# Side-chain replacements in a minibinder against a Nocardia SCP2 domain-containing protein

The target, an SCP2 domain-containing protein from Nocardia, was represented by this sequence: MSPETTEAEFVEFVAKASDDELTELMVDPAQRQAILERIFELWCASVNVRKTKRVDSVLRWQIGAAPDIWDMHVSHGTCTATTGPAGLPPDVTVTIDDVSFLRVITRQASGLQLLATGRMGIRGSMSTALRMDGWFD

The starting design was a minibinder of 66 residues: MRKLKKEKIEFLKENYPKFTKEQKELVDFIIKQYEKGDENAEAYFILFAKEYPDAIEKFKKYLKLL

In silico complex, binder last:
């Protein structure tokens, strides 16, 4: 995936890729880092200002086996993402493998199905976790 | 309250034959979480209702008939 990849191009790529191809995509550490940085950049850019004007929440994503830790701070119409544990405690922590992460953020896997099969875990505020889906366009 | 929780479990069990195979797998998971006393069981029911709104519509119509 190149740095100039649009959201639509990324969604299409993931939709056409096999799980093995997505696994290979995330093998190289530098490539993995670049992909994750682009994903969180696009995701934060999609924040719905109106729906988040009264939100102040930290969402922690623990991605892959290492894991890579990403904190999204959604606050009063803005979203910023940082690597590693941020200075703020998370309201929600999500644990997820690489392939499942790529599938769920592109809406090609059901979050409930990933929870039911143990591929995704959620700790913390479940009310926040339920609401966060509506925070992004 | 606890009465509404029991009604949700009863709804899932009574309608079990009507669910698809995929839905049955999720319903099994949800019922198991309720029976374990998992405090997140209600959230899983809500997620199921969001993903399969037709199933919730049947539940709402049932309550209106009572």
């Amino acid at each position: 995936m190149s740095p100039e990849t649009t959201e639509a191009e990324f969604v299409e790529f993931v939709a056409k890729a096999s799980d093995d191809e997505l696994t290979e995509l995330m093998v190289d550490p530098a490539q993995r880092q670049a992909i994750l940085e682009r994903i969180f950049e696009l995701w934060c850019a999609s924040v719905n200002v109106r729906k988040t004007k009264r939100v102040d929440s930290v969402l922690r994503w623990q991605i892959g086996a290492a894991p890579d830790i990403w904190d999204m701070h959604v606050s009063h119409g803005t979203c910023t993402a940082t690597t590693g544990p941020a200075g703020l405690p998370p309201d929600v922590t999500v644990t997820i493998d690489d392939v499942s992460f790529l599938r769920v953020i592109t809406r090609q896997a059901s979050g409930l199905q990933l929870l039911a099969t143990g591929r995704m875990g959620i700790r913390g505020s479940m009310s926040t976790a339920l609401r966060m889906d509506g925070w992004f366009d | 309250m606890r009465k509404l929780k029991k009604e949700k479990i009863e709804f899932l069990k009574e309608n079990y034959p009507k669910f698809t195979k995929e839905q049955k797998e999720l319903v099994d998971f949800i019922i198991k979480q309720y029976e374990k006393g998992d405090e997140n069981a209600e959230a899983y029911f809500i997620l199921f209702a969001k993903e399969y709104p037709d199933a919730i519509e049947k539940f709402k119509k049932y309550l209106k008939l009572l």

The site was largely helical, with a hydrophobic patch formed by the target's Leu112, Leu115, Ala116, Met126 and Leu130, bordered by polar Ser110 and Gln113. The binder approached it with helices 2 and 3. Residues numbered 110 or higher belong to the target, and all others to the binder.

All structures and binding outcomes described here were computed rather than measured. Each variant was built on and compared with the best design so far, called the baseline.

## Helix 3 against Leu112, Leu115 and Leu130

Tyr44→Asn with Leu47→Ile appeared to impair predicted binding severely. Tyr44 had rested against Leu112 and Leu115, and Leu47 against Leu112 and Leu130, but the variant could not be placed reliably. A small polar amide and a β-branched side chain may have covered these leucines poorly, although their effects were not separated.

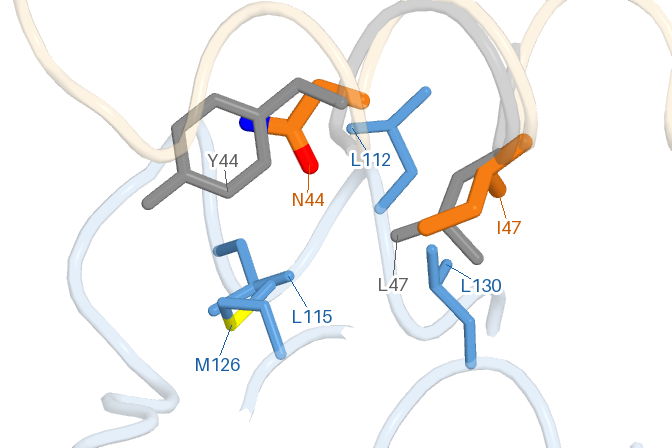
Leu47→Ile and Tyr44→Asn laid onto the earlier pose, with old side chains gray, new ones orange, and target Leu112, Leu115, Met126 and Leu130 blue. The close-ups each come from a single predicted structure, whose polar contacts are dashed; some don't hold up in repeat predictions, and the text doesn't count them.

As long as it carried Lys50→Arg, the binder was expected to outbind the baseline. Arginine kept lysine's hydrogen bond to the Leu130 backbone and also packed against that residue, plausibly because its flat guanidinium group offers more surface. This variant became the baseline.

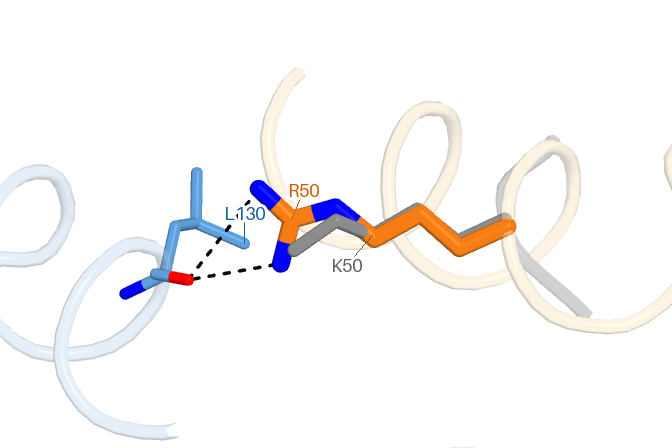
Lys50→Arg beside target Leu130.

With Ile46→Leu and Leu47→Ala, the modelled hold on the target loosened greatly. Both original residues had touched Leu130, with Leu47 also reaching Leu112, and no dependable binding mode remained. Alanine was probably too short to bridge these leucines, though the change at 46 may have contributed.

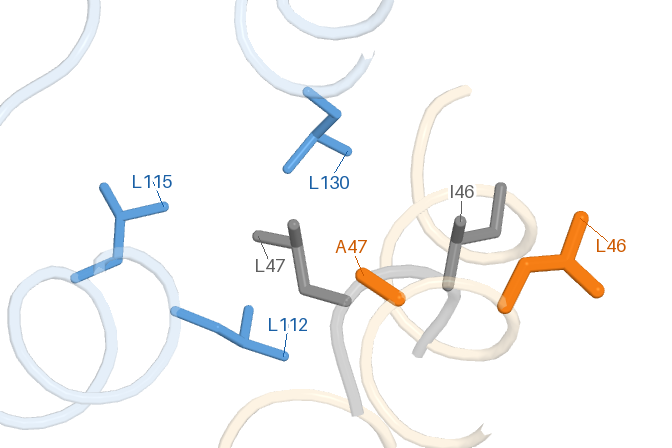
Leu47→Ala and Ile46→Leu near target Leu112, Leu115 and Leu130.

## The hydrophobic face of helices 2 and 3

For Phe29→Trp with Phe48→Tyr, the predicted outcome was a loss of affinity. Trp29 kept the contact with Ala116 and added Leu115, while Tyr48 met Leu112 as phenylalanine had. The contacts did not explain the decline.

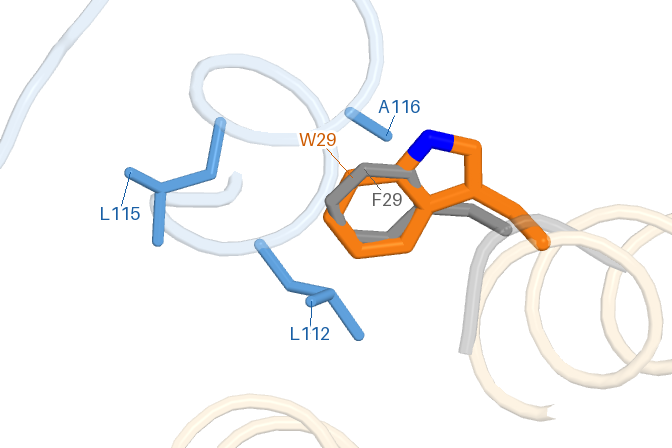
Phe29→Trp near target Leu112, Leu115 and Ala116.

Phe29→Asn with Tyr44→His appeared to weaken computed binding sharply. The original rings had covered Ala116, Leu112 and Leu115, whereas the variant had no trustworthy placement. Smaller, more polar side chains presumably suited this nonpolar surface less well.

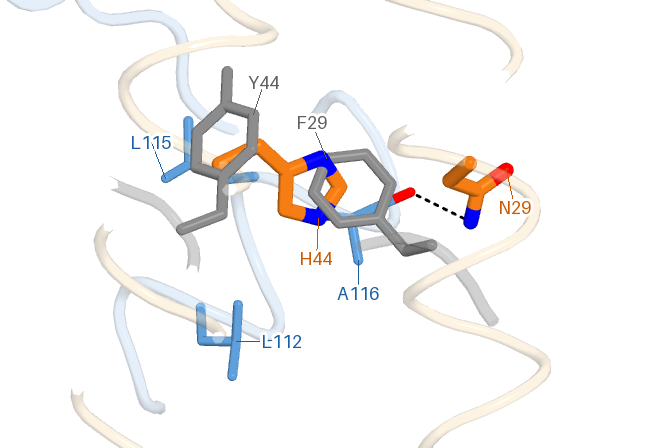
Tyr44→His and Phe29→Asn near target Leu112, Leu115 and Ala116.

A binder carrying Ala43→Ile and Phe48→Asp was predicted to fall far below the baseline. Ala43 had sat against Met126 and Leu130, and Phe48 against Leu112; the new arrangement was uncertain. Crowding at 43, a charge beside Leu112, or both could have been responsible.

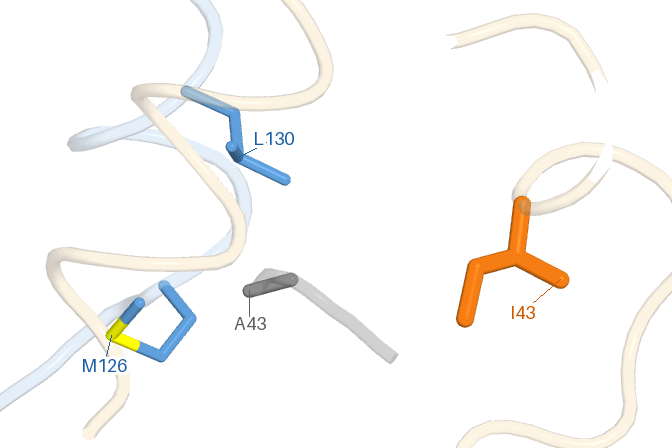
Ala43→Ile superimposed on the earlier pose, with target Met126 and Leu130.

With Leu26→Arg and Phe48→Tyr, the predicted grip slackened markedly. Leu26 had contacted Leu112 and Gln113, and Phe48 had shared Leu112, but no convincing complex emerged. Because Tyr48 had appeared earlier in a variant that stayed in place, the long, cationic arginine was the likelier cause, though it was not tested alone.

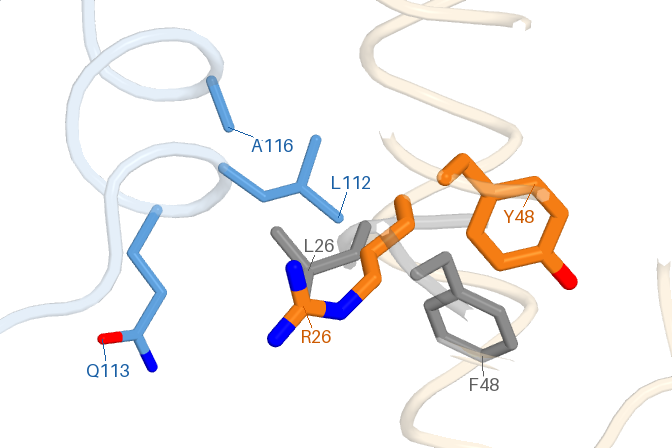
Leu26→Arg and Phe48→Tyr near target Leu112, Gln113 and Ala116.

## The polar border and the neighbouring leucines

For Glu51→Lys alone, the prediction was a large loss of affinity. Glu51 had formed a hydrogen bond with Ser110, and after the charge reversal the binder could not be positioned with confidence. That bond, or the local charge balance, may have mattered in this baseline.

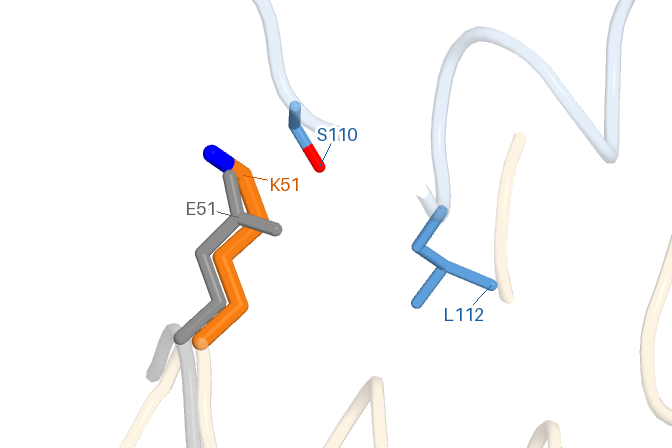
Glu51→Lys near target Ser110 and Leu112.

Glu22→Thr with Leu47→Trp appeared to damage modelled binding heavily. Position 22 only grazed Gln113 before and after. Trp47 retained Leu112 and Leu130 and reached Gly111 and Ile122, but Phe48 lost its packing against Leu112, as did Arg50 against Leu130. The bulky indole may have gained its contacts at its neighbours' expense.

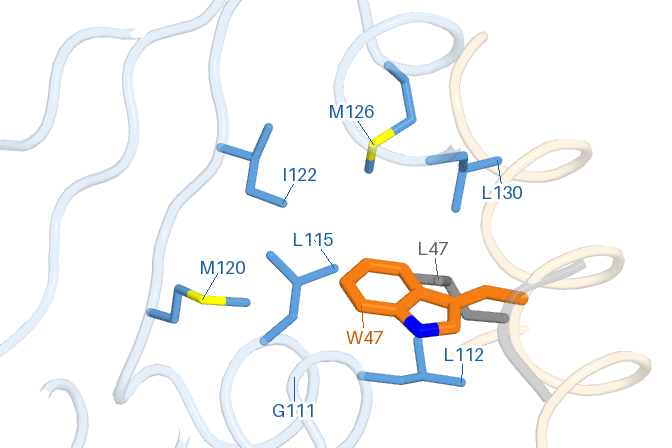
Leu47→Trp among target Gly111, Leu112, Leu115, Met120, Ile122, Met126 and Leu130.

When Ile46→Trp and Arg50→Tyr were included, the binder was expected to underperform the baseline badly. Ile46 and Arg50 had both lain against Leu130, with arginine also bonding to its backbone, and the variant found no reliable pose. Two large rings may have fitted poorly there or sacrificed that bond.

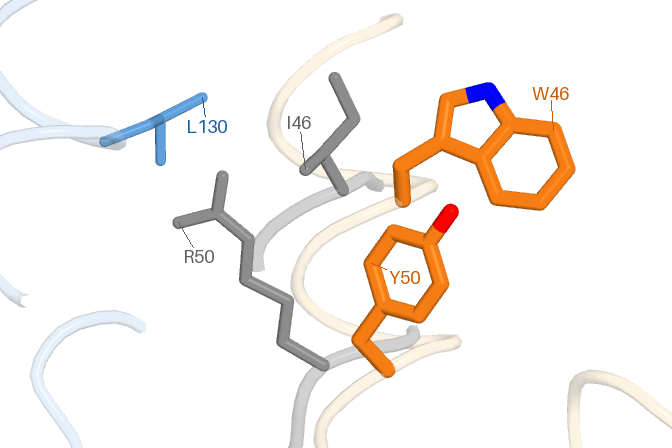
Arg50→Tyr and Ile46→Trp beside target Leu130.

## The surfaces around Gln113 and Met126

With Leu26→Glu and Ala43→Gly, the computed hold on the target tightened. Glu26 packed against Leu112 and Gln113 as leucine had, presumably through its methylene groups, while Gly43 only brushed Met126 and Leu130, where alanine had packed. Elsewhere, Glu25 gained a hydrogen bond to Gln113, Phe29 reached Leu115, Tyr44 exchanged Leu112 for Met126, and Glu51 lost its bond to Ser110. The binder seemed to have settled differently, though neither replacement could be credited alone. Both joined Arg50 in the baseline.

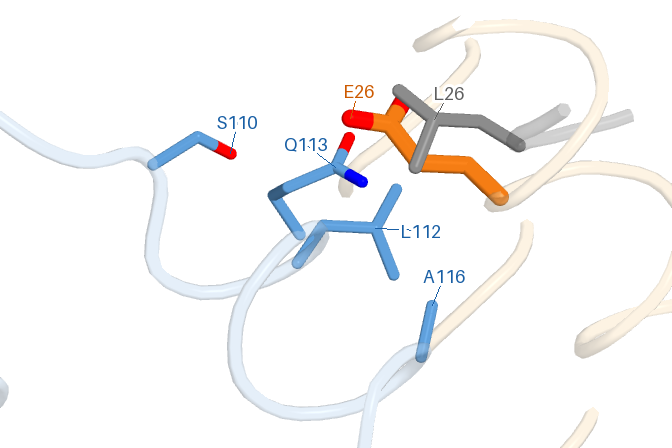
Leu26→Glu near target Ser110, Leu112, Gln113 and Ala116.

For Glu26→Asp with Tyr44→Thr, the predicted result was a steep drop in affinity. Glu26 had lain against Leu112 and Gln113, and Tyr44 against Leu115 and Met126. No credible complex remained, perhaps because the shorter side chains could not span the interface.

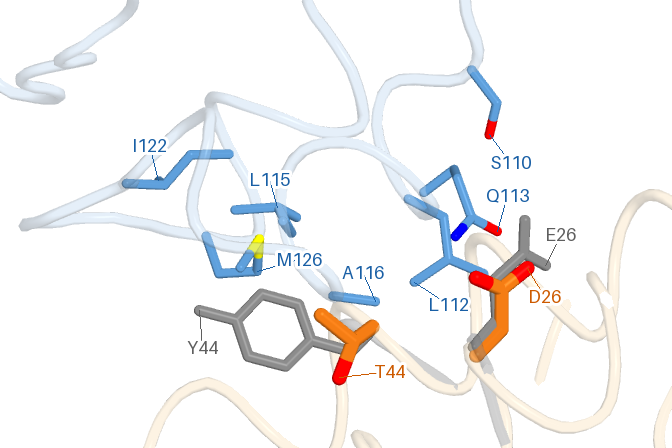
Glu26→Asp and Tyr44→Thr with target Ser110, Leu112, Gln113, Leu115, Ala116, Ile122 and Met126.

Glu22→Ser with Phe29→Met appeared to have little effect on predicted binding. Ser22 largely withdrew from Gln113, and Met29 kept Leu115 and Ala116 but not Leu112. Meanwhile Glu26 reached Ala116, and Glu51 regained its bond to Ser110. Gains and losses may have cancelled, and the baseline was retained.

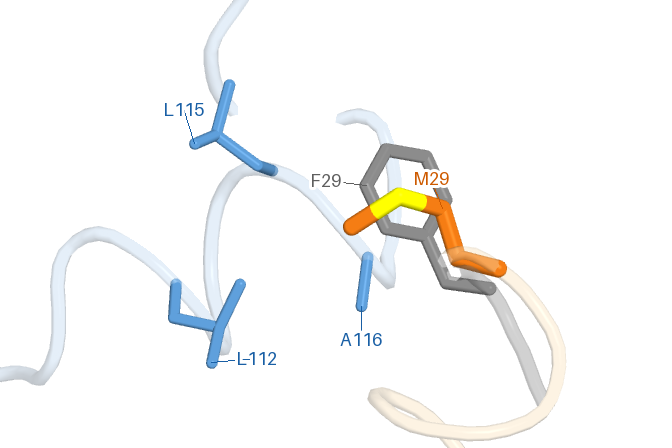
Phe29→Met near target Leu112, Leu115 and Ala116.

## The rim from Ser110 to Thr117

Provided that it carried Glu25→Ile and Glu51→Lys, the binder was predicted to outbind the baseline. Ile25 gave up the hydrogen bond to Gln113 and only skimmed Gln113, Ala116 and Thr117. Lys51 bonded to Ser110, whereas Glu51 had lacked a steady partner. The same lysine had been strongly unfavorable earlier, when it displaced a glutamate already bonded to Ser110, so its effect probably depended on the rearranged interface or on Ile25. Both replacements were carried forward.

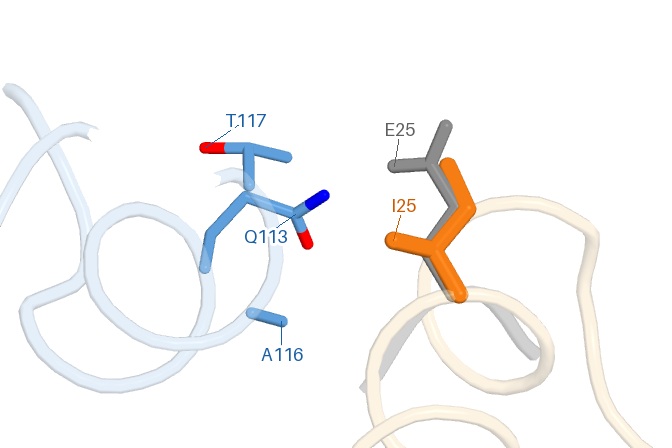
Glu25→Ile near target Gln113, Ala116 and Thr117.

With Glu22→Ile and Lys51→Leu, the modelled hold became far looser. Glu22 had leaned on Gln113 and Lys51 had bonded to Ser110, but the variant's position was unresolved. Leucine's side chain cannot form that hydrogen bond, and a nonpolar residue at 22 may also have suited the rim poorly.

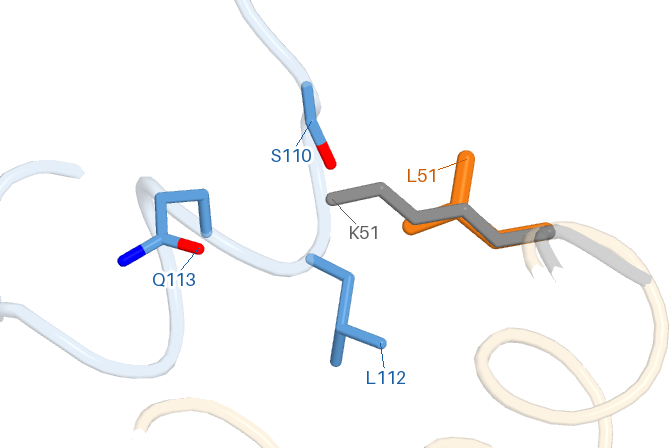
Lys51→Leu overlaid on the earlier pose, with target Ser110, Leu112 and Gln113.

For Glu26→Asp with Arg50→Leu, the computed outcome was a large loss of affinity. Glu26 had packed against Leu112 and Gln113, and Arg50 had engaged Leu130; no secure placement survived. Leucine could not donate arginine's hydrogen bond, and aspartate may again have been too short, although it was never tested alone.

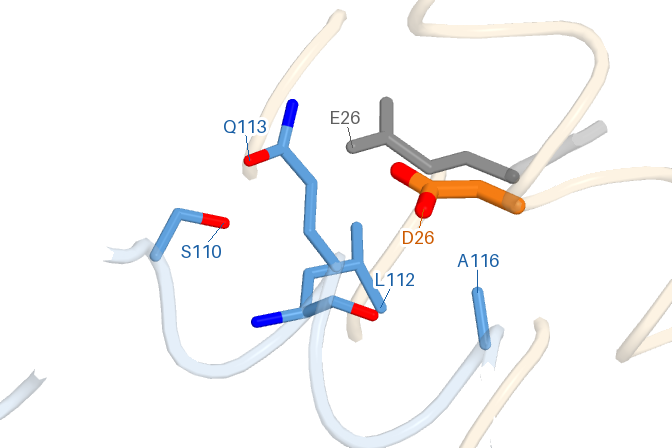
Glu26→Asp near target Ser110, Leu112, Gln113 and Ala116.

## The interface as a whole

The best design combined Glu25→Ile, Leu26→Glu, Ala43→Gly, Lys50→Arg and Glu51→Lys. Its interface was modelled with confidence, and it was predicted to bind far better than the starting design.

Its sequence was: MRKLKKEKIEFLKENYPKFTKEQKIEVDFIIKQYEKGDENAEGYFILFARKYPDAIEKFKKYLKLL

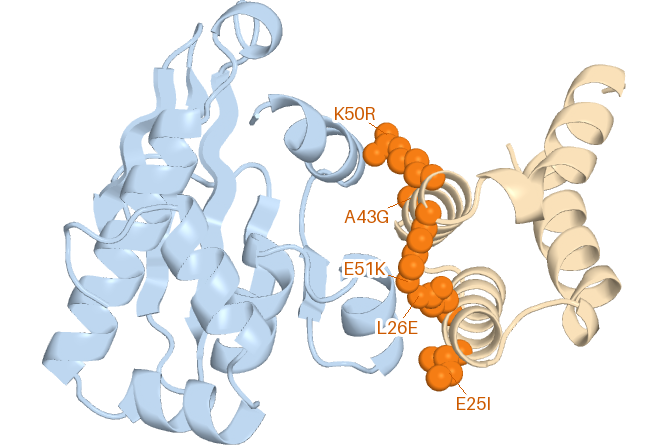
The final complex, with the target pale blue, the binder pale orange, and side chains that differ from the start shown as orange spheres.

The predictions favored a hydrophobic centre of closely fitted side chains. The binder's Phe29 covered Leu115 and Ala116, Tyr44 covered Leu115 and Met126, and Phe48 met Leu112, while aliphatic Ile46 lay against Leu130 and Leu47 bridged Leu112 and Leu130. Methionine appeared tolerable at 29. The preferred designs had a very small residue at 43, paired with a glutamate at 26 long enough to reach Leu112 and Gln113.

Around this centre, the predictions favored polar side chains. Arg50, the only improvement isolated by a single replacement, bonded to the Leu130 backbone. Asn40, which was never varied, bonded to the Ile122 backbone and touched Met126, and Glu22 rested against Gln113. Position 51 suited a hydrogen-bonding partner for Ser110, with lysine favored only alongside Ile25, Glu26 and Gly43.

The changes to avoid, inferred mostly from paired replacements, were small polar residues at 29, 44 or 48, added bulk at 29, 43, 46 or 47, a shortened or β-branched residue at 47, aspartate or arginine at 26, and nonpolar side chains at 50 or 51.